The target is the anti-sigma factor antagonist from a Streptomyces species.

Target sequence: MGCIEDLERGEQGVTDDVQRRVVHVGGEMDVDRAPMLRHALHTAITEPGGPAEIVVDLSDLSFCDSSGLSVLVNARPTAAEHGRRISLRNPQPQFRRLLEMSGADALFPITDS

Starting minibinder sequence: PVREAVETFRYIARNAEKSDPETREEIEDYLEFVDSFDRFLKRVARKIPEEEAKELYRLYLKLKKRYERLLEEVEEEERRR

Predicted starting complex, target first:
């Protein structure tokens, strides 16, 4: 068993049965709220026995500034250290465009459910 | 920490410089996001070297002027219809 023991990443021939932890983000994410998002992500990332996939549900996020985006980007190395990965789900059209402008869309799998 | 946030800001700004939004809606969204950098920069300016803070502010202004010019171009095209 290697340092990445969960190979359920959608490889052909084996269906992923990846457990998911959903972190819901709503309202407006700004400098005052960014620490709460950081804490929620850290808790999900470090939870003993927690799932390998952490999904950030953006369906109710109406505004996010650079501090909120920075929290998402900066959580990635910590997640990797714990054998976990972060994906984004249901970004609203405005935020999807900001992810694309910032290059963050290249850093995360993004899904629409 | 401040250092990671500054590095993330530089990454975001570099990618934004390469972006090429085409619609009024895209340009306005990008400009709104770039305008939010003002709050970020005010927060970090006193926690980093003065010359670095000036550099980040110049980068912000460069992006802002770029998107303002793109918006002017789209508005000009709309007036010609």
């Amino acid at each position: 068993m290697g340092c990445i023991e969960d190979l359920e990443r959608g490889e052909q021939g084996v269906t992923d049965d990846v457990q998911r932890r959903v972190v819901h983000v709503g309202g407006e994410m700004d400098v005052d709220r960014a620490p709460m998002l950081r804490h929620a992500l850290h808790t999900a990332i470090t939870e003993p026995g927690g799932p390998a996939e952490i999904v950030v549900d953006l369906s109710d996020l109406s505004f996010c500034d650079s501090s909120g985006l920075s929290v998402l980007v900066n959580a990635r190395p910590t997640a990797a250290e714990h054998g976990r990965r972060i994906s984004l789900r249901n970004p609203q059209p405005q935020f999807r465009r900001l992810l694309e402008m910032s290059g963050a869309d290249a850093l995360f799998p993004i899904t629409d459910s | 920490p401040v250092r990671e946030a500054v590095e993330t800001f530089r990454y975001i700004a570099r990618n934004a410089e390469k972006s090429d939004p085409e619609t009024r809606e895209e340009i306005e969204d990008y400009l709104e996001f770039v305008d939010s950098f003002d709050r970020f920069l005010k927060r970090v300016a006193r926690k980093i070297p003065e010359e670095e803070a000036k550099e980040l502010y110049r980068l912000y202004l460069k992006l802002k002027k770029r998107y303002e010019r793109l918006l002017e171009e789209v508005e000009e095209e709309e007036r010609r219809r």

All structures here, and all verdicts on whether binding rises, falls or holds, are computed rather than measured.

The binder's E4, in helix 1, only grazes the target's N74. Is weaker binding expected from the E4D mutant than from the starting design? No, better binding is expected, and this mutant becomes the incumbent. D4 forms a hydrogen bond with N74, probably because the shorter side chain holds its carboxylate in a better position to meet the amide.

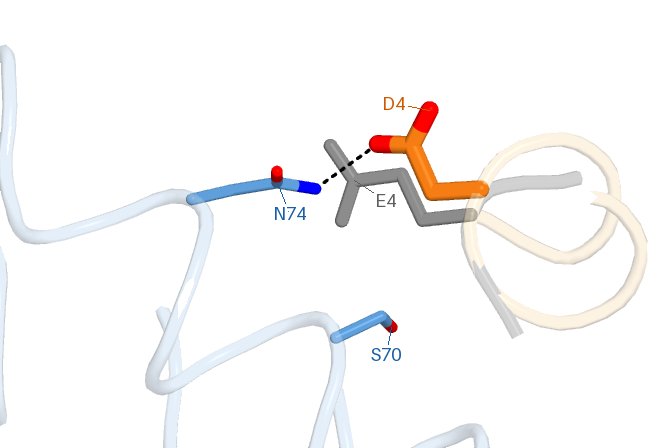
E4D near target S70 and N74, with the old binder laid onto the new pose, the old side chain in gray, the new one in orange and target residues in blue. Each close-up shows one of several predicted models, with close polar atoms joined by dashes; the text counts only contacts that most of the models share.

In helix 2, the binder's S36 makes only faint contact with target F63. Is the design predicted to be a worse binder after S36T? No, it is predicted to bind better, and the mutation is carried forward. T36 rests against F63, while binder I12 loses contact with target L69. Threonine's extra methyl group plausibly offers the aromatic ring more surface, at least in this version of the interface.

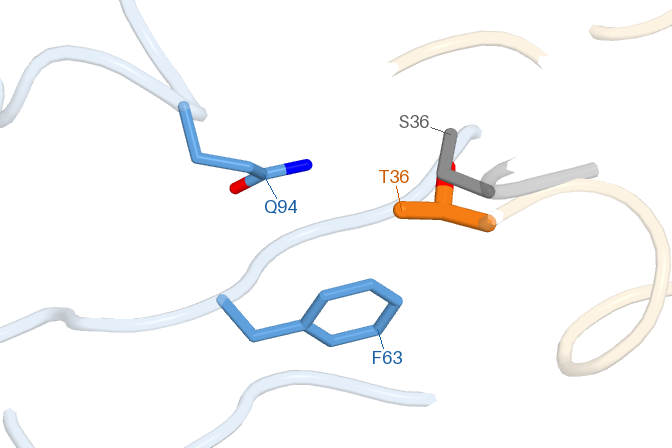
S36T beside target F63 and Q94.

The binder's F33, also in helix 2, lies against target R97, L98 and M101. Does F33M bring about stronger predicted binding? No, computed binding roughly matches that of the incumbent, so F33 stays. M33 keeps only the contact with M101, which suggests that a long, flexible hydrophobic side chain can stand in for the ring without copying all its contacts.

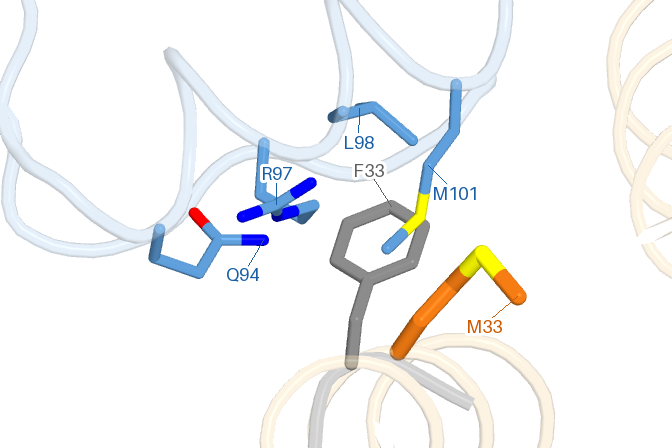
F33M with target Q94, R97, L98 and M101.

One helical turn along, the binder's F37 has no consistent contact with the target. Is the F37H mutant expected to bind less well than the incumbent? No, it is predicted to bind far better, and it takes over. H37 sits against target D65 and hydrogen-bonds to both the backbone and the side chain of target S66. Histidine's ring nitrogens likely suit this polar spot in a way a phenyl ring cannot. Elsewhere, binder R39 trades its contact with target F63 for a salt bridge to target D30, and S66 gains a contact with binder F40 while losing a backbone hydrogen bond with binder A5.

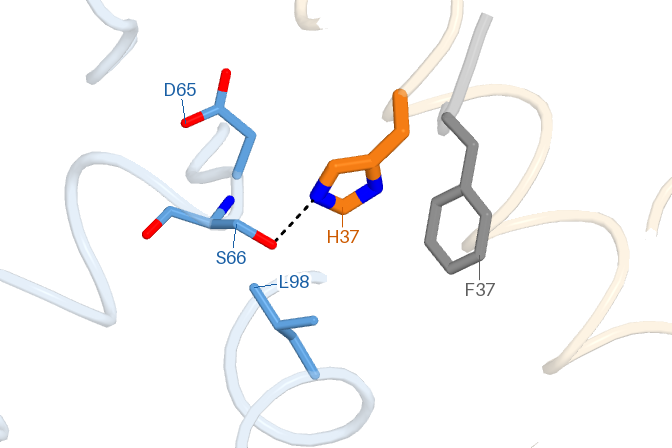
F37H with target D65, S66 and L98.

Back at binder F33, the ring now touches target L98 and M101. Does F33V improve modelled binding? No, it makes predicted binding much worse. V33 meets target R97, L98 and M101, although binder I12 loses M101. Since methionine was tolerated in the earlier design, the trouble may be valine's short, branched shape, which fills less space and is less at home in a helix.

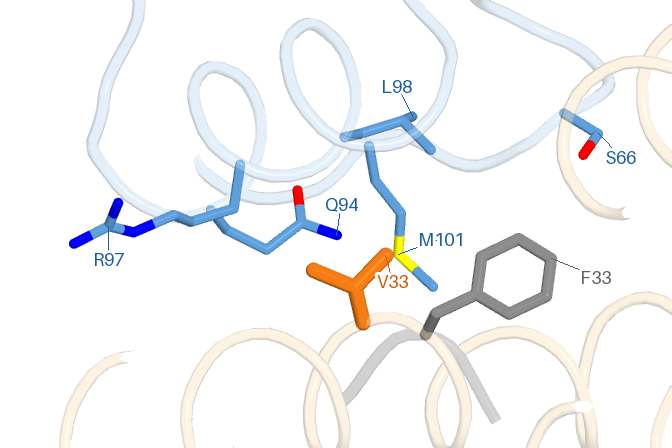
F33V among target S66, Q94, R97, L98 and M101.

The binder's D29, in helix 2, lies against target R97 and forms a salt bridge with it. Is D29S predicted to strengthen or weaken binding? Neither; predicted binding stays about the same, and the incumbent remains. S29 merely brushes target R97 and M101. The salt bridge apparently adds little, perhaps because water competes well for both charges.

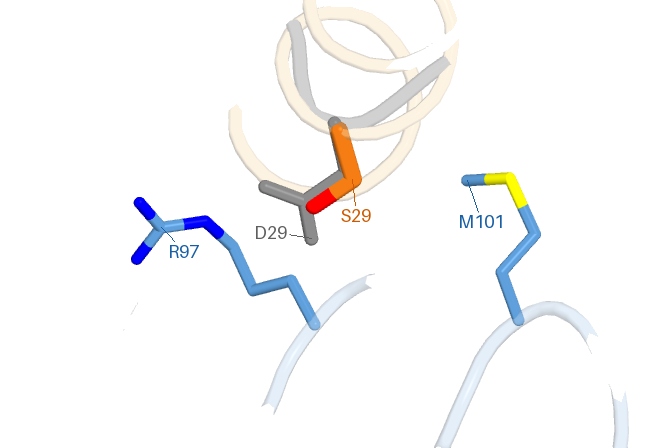
D29S near target R97 and M101.

In helix 1, the binder's F9 scarcely reaches target S66. Would the F9M mutant be expected to bind less well than the incumbent? Yes, far weaker binding is predicted. The mutant cannot be placed on the target with confidence. So faint an original contact does not explain the loss, but the ring may support the binder's own fold.

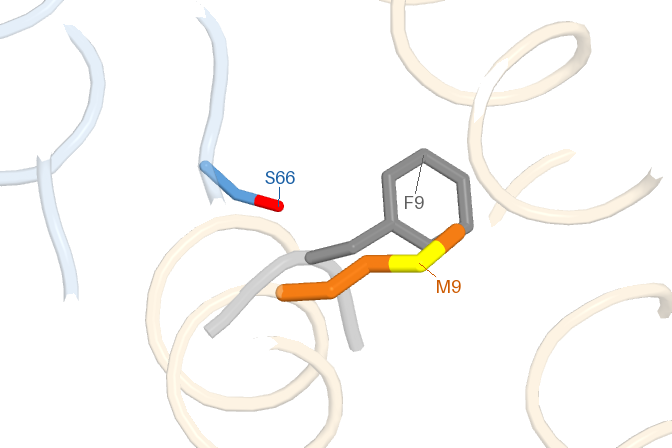
F9M beside target S66.

Consider again binder D29 and its salt bridge to target R97. Is the design predicted to be a worse binder after D29M? No, it is expected to bind about the same, and D29 is retained. M29 leans on target M101, while binder E32 comes to lie against R97. With acidic, small polar and hydrophobic residues all faring alike, this position seems permissive.

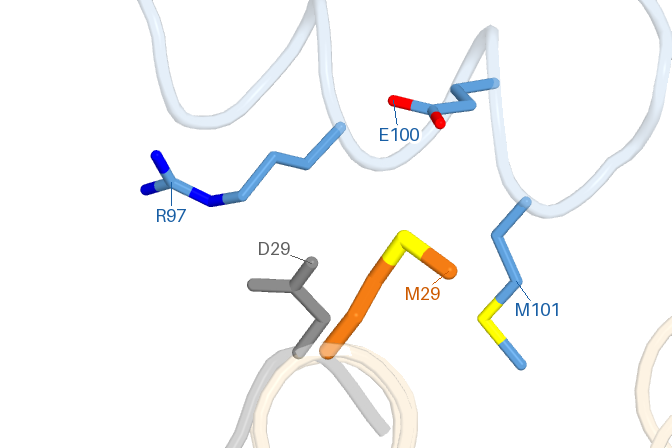
D29M with target R97, E100 and M101.

The binder's T36 now touches target F63 and D65. Does the reversal T36S bring about stronger predicted binding? No, modelled binding is about level with the incumbent's, so T36 stays. S36 keeps the F63 contact, and target V31 touches binder F40 in place of binder R43. The methyl group that seemed useful earlier looks dispensable here, possibly because binder H37 now secures this region.

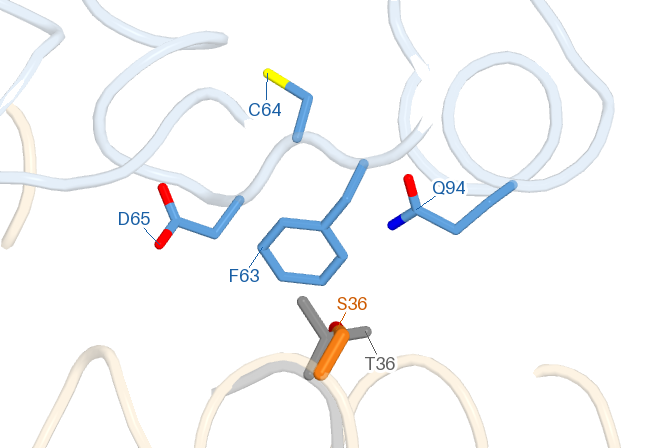
T36S with target F63, C64, D65 and Q94.

The binder's H37 rests on target D65 and hydrogen-bonds to target S66. Is the H37N mutant computed to bind less well than the incumbent? Yes, much less well, according to the prediction. N37 only skims S66 and the hydrogen bonds are gone; binder I12 also leaves target M101, while binder R39 returns to target F63. Polarity alone seems insufficient, and histidine's reach and ring shape probably matter too.

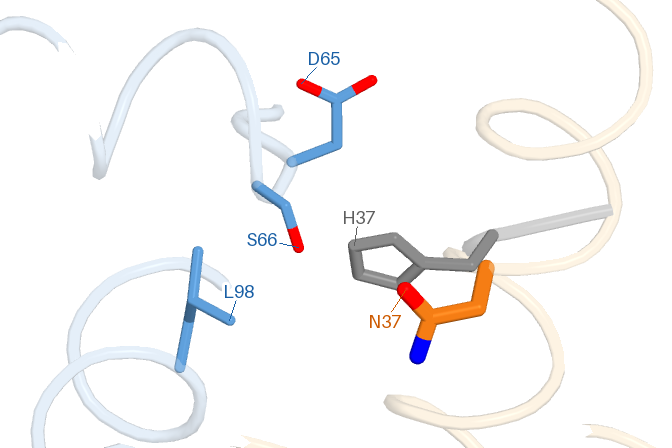
H37N with target D65, S66 and L98.

Return to binder F9, with its glancing contact to target S66. Does F9L improve predicted binding? No, computed binding is far worse, and again no reliable bound arrangement emerges. Neither leucine nor methionine replaces phenylalanine, which hints that the binder needs the ring's bulk or flatness to hold its shape.

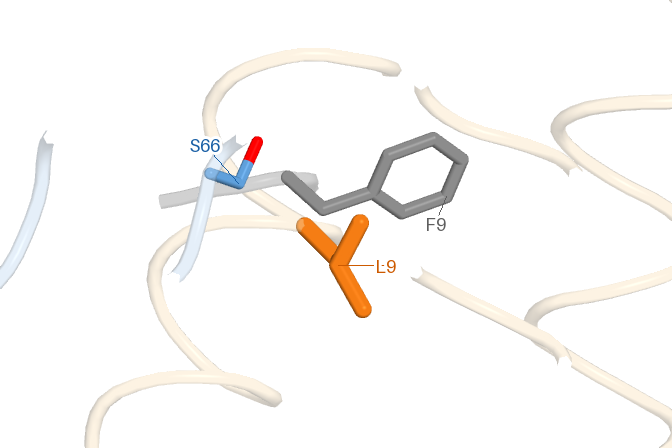
F9L near target S66, with the mutant laid onto the earlier design's pose.

The binder's F40, in helix 2, presses against target D65 and S66. Is F40V predicted to strengthen or weaken binding? It is predicted to weaken it greatly. The mutant's placement is too uncertain for us to read new contacts. A reasonable inference is that valine is too small to cover the surface that the ring covers.

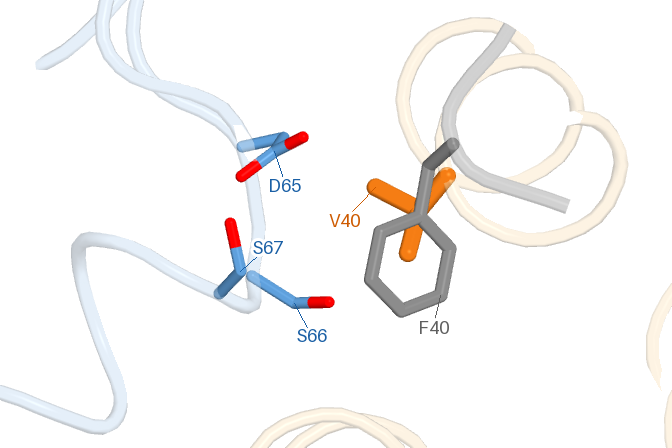
F40V with target D65, S66 and S67.

In helix 1, the binder's T8 nestles among target S66, L69 and S70. Would poorer binding be expected from T8Q? Yes, weaker binding is predicted. Q8 touches the same residues, so the contacts do not account for the drop. Compact threonine may simply fit better than a long, flexible amide.

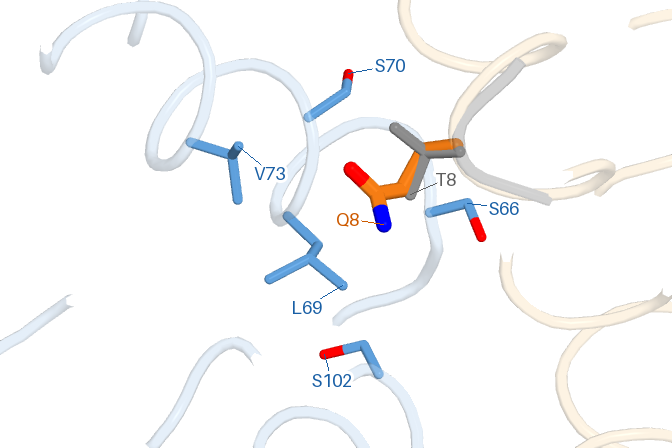
T8Q among target S66, L69, S70, V73 and S102.

The binder's P1, in the loop at the start of the chain, lightly brushes target R38 and S70. Is the design expected to be a worse binder after P1S? No, it is predicted to bind about equally, and the incumbent stands. S1 has just a faint contact with R38, so this terminal residue probably contributes little.

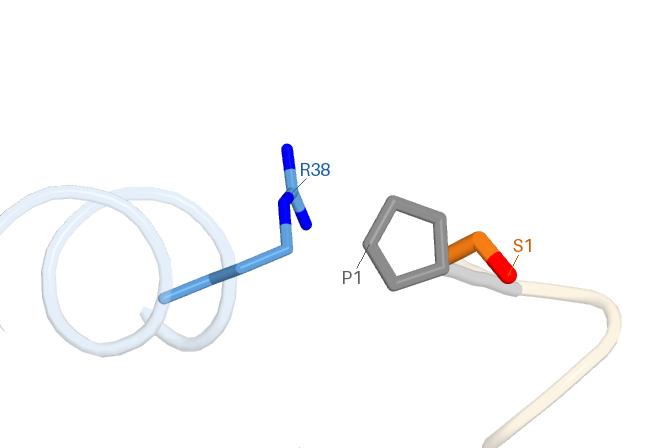
P1S near target R38.

The binder's A5, in helix 1, sits against target S67. Does A5N bring about stronger predicted binding? No, modelled binding weakens. N5 still touches S67 and binder F40 gains target V31, but binder D4 loses its hydrogen bond to target N74, and binder R39 and R43 lose their salt bridges to target D30. The larger side chain may nudge the binder out of its seat.

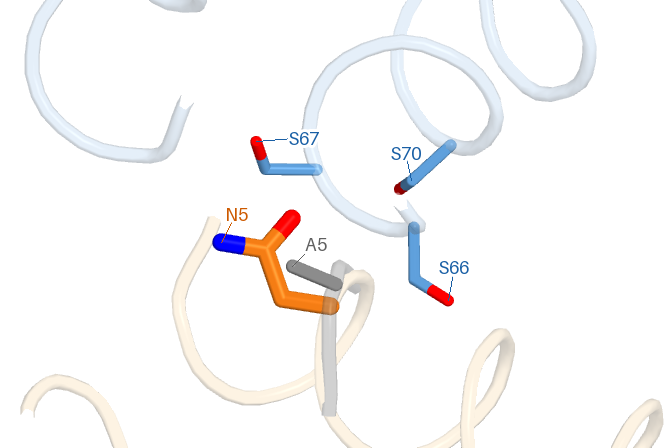
A5N with target S66, S67 and S70.

Further along helix 1, the binder's I12 contacts target M101 and S102. Is the I12L mutant predicted to bind less well than the incumbent? No, it is computed to bind about as well, and I12 is kept. L12 retains only S102, while binder E32 settles against target R97 and binder V44 against target V31. A hydrophobic residue of the same size appears to serve equally here.

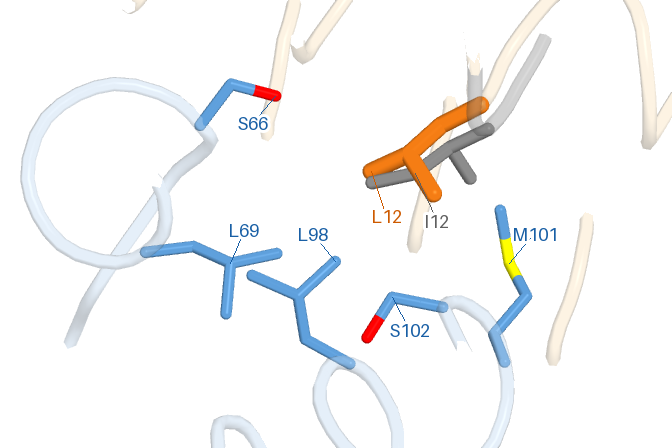
I12L with target S66, L69, L98, M101 and S102.

Look once more at binder A5, whose methyl group meets target S67. Does A5V improve computed binding? No, it makes predicted binding worse. V5 keeps S67 and adds a backbone hydrogen bond to target S70. Binder D4 and T8 also gain hydrogen bonds to S70, and binder F40 reaches target V31, yet the bond from D4 to target N74 is lost. Asparagine breaks that same bond, suggesting that extra bulk here shifts the helix at a cost the new contacts do not repay.

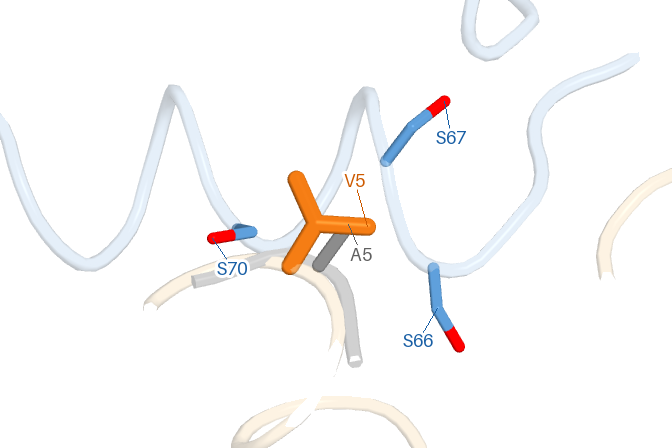
A5V with target S66, S67 and S70.

The best design overall is therefore E4D+S36T+F37H, which has a confidently modelled interface and is predicted to bind far better than the starting design.

Final sequence: PVRDAVETFRYIARNAEKSDPETREEIEDYLEFVDTHDRFLKRVARKIPEEEAKELYRLYLKLKKRYERLLEEVEEEERRR

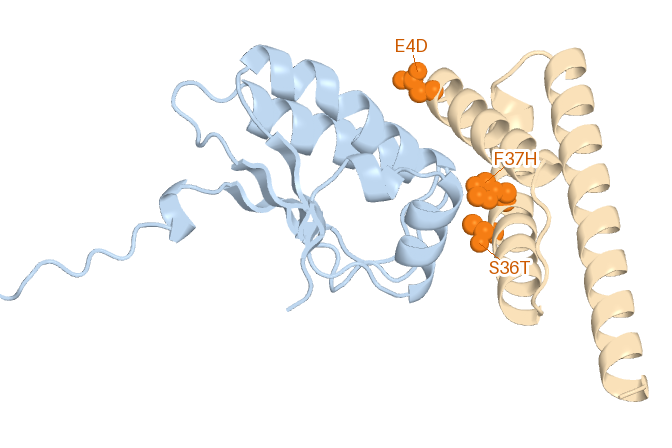
The whole final complex, with the target in pale blue, the binder in pale orange and the side chains that differ from the start as orange spheres.

What, then, does this target want from a binder? Above all, the predictions favor a close fit around target D65 and S66, with histidine at binder position 37 for hydrogen bonds and phenylalanine at 40 for coverage. They favor a large or long hydrophobic residue at binder position 33, facing target M101, and threonine at 36 against target F63, though serine does as well once H37 is present. In the final model, binder R39, R43 and K47 also pair with the target's acidic patch of E28, D30 and D32, although no mutant tests them directly.

On the binder's helix 1, the predictions favor aspartate at 4 to meet target N74, a small alanine at 5, a compact threonine at 8, phenylalanine at 9, and isoleucine or leucine at 12. Binder positions 1 and 29 tolerate the changes tried. The predictions argue against enlarging binder positions 5 or 8, putting valine at 33 or 40, exchanging H37 for asparagine, or removing the ring at 9 merely because it hardly meets the target.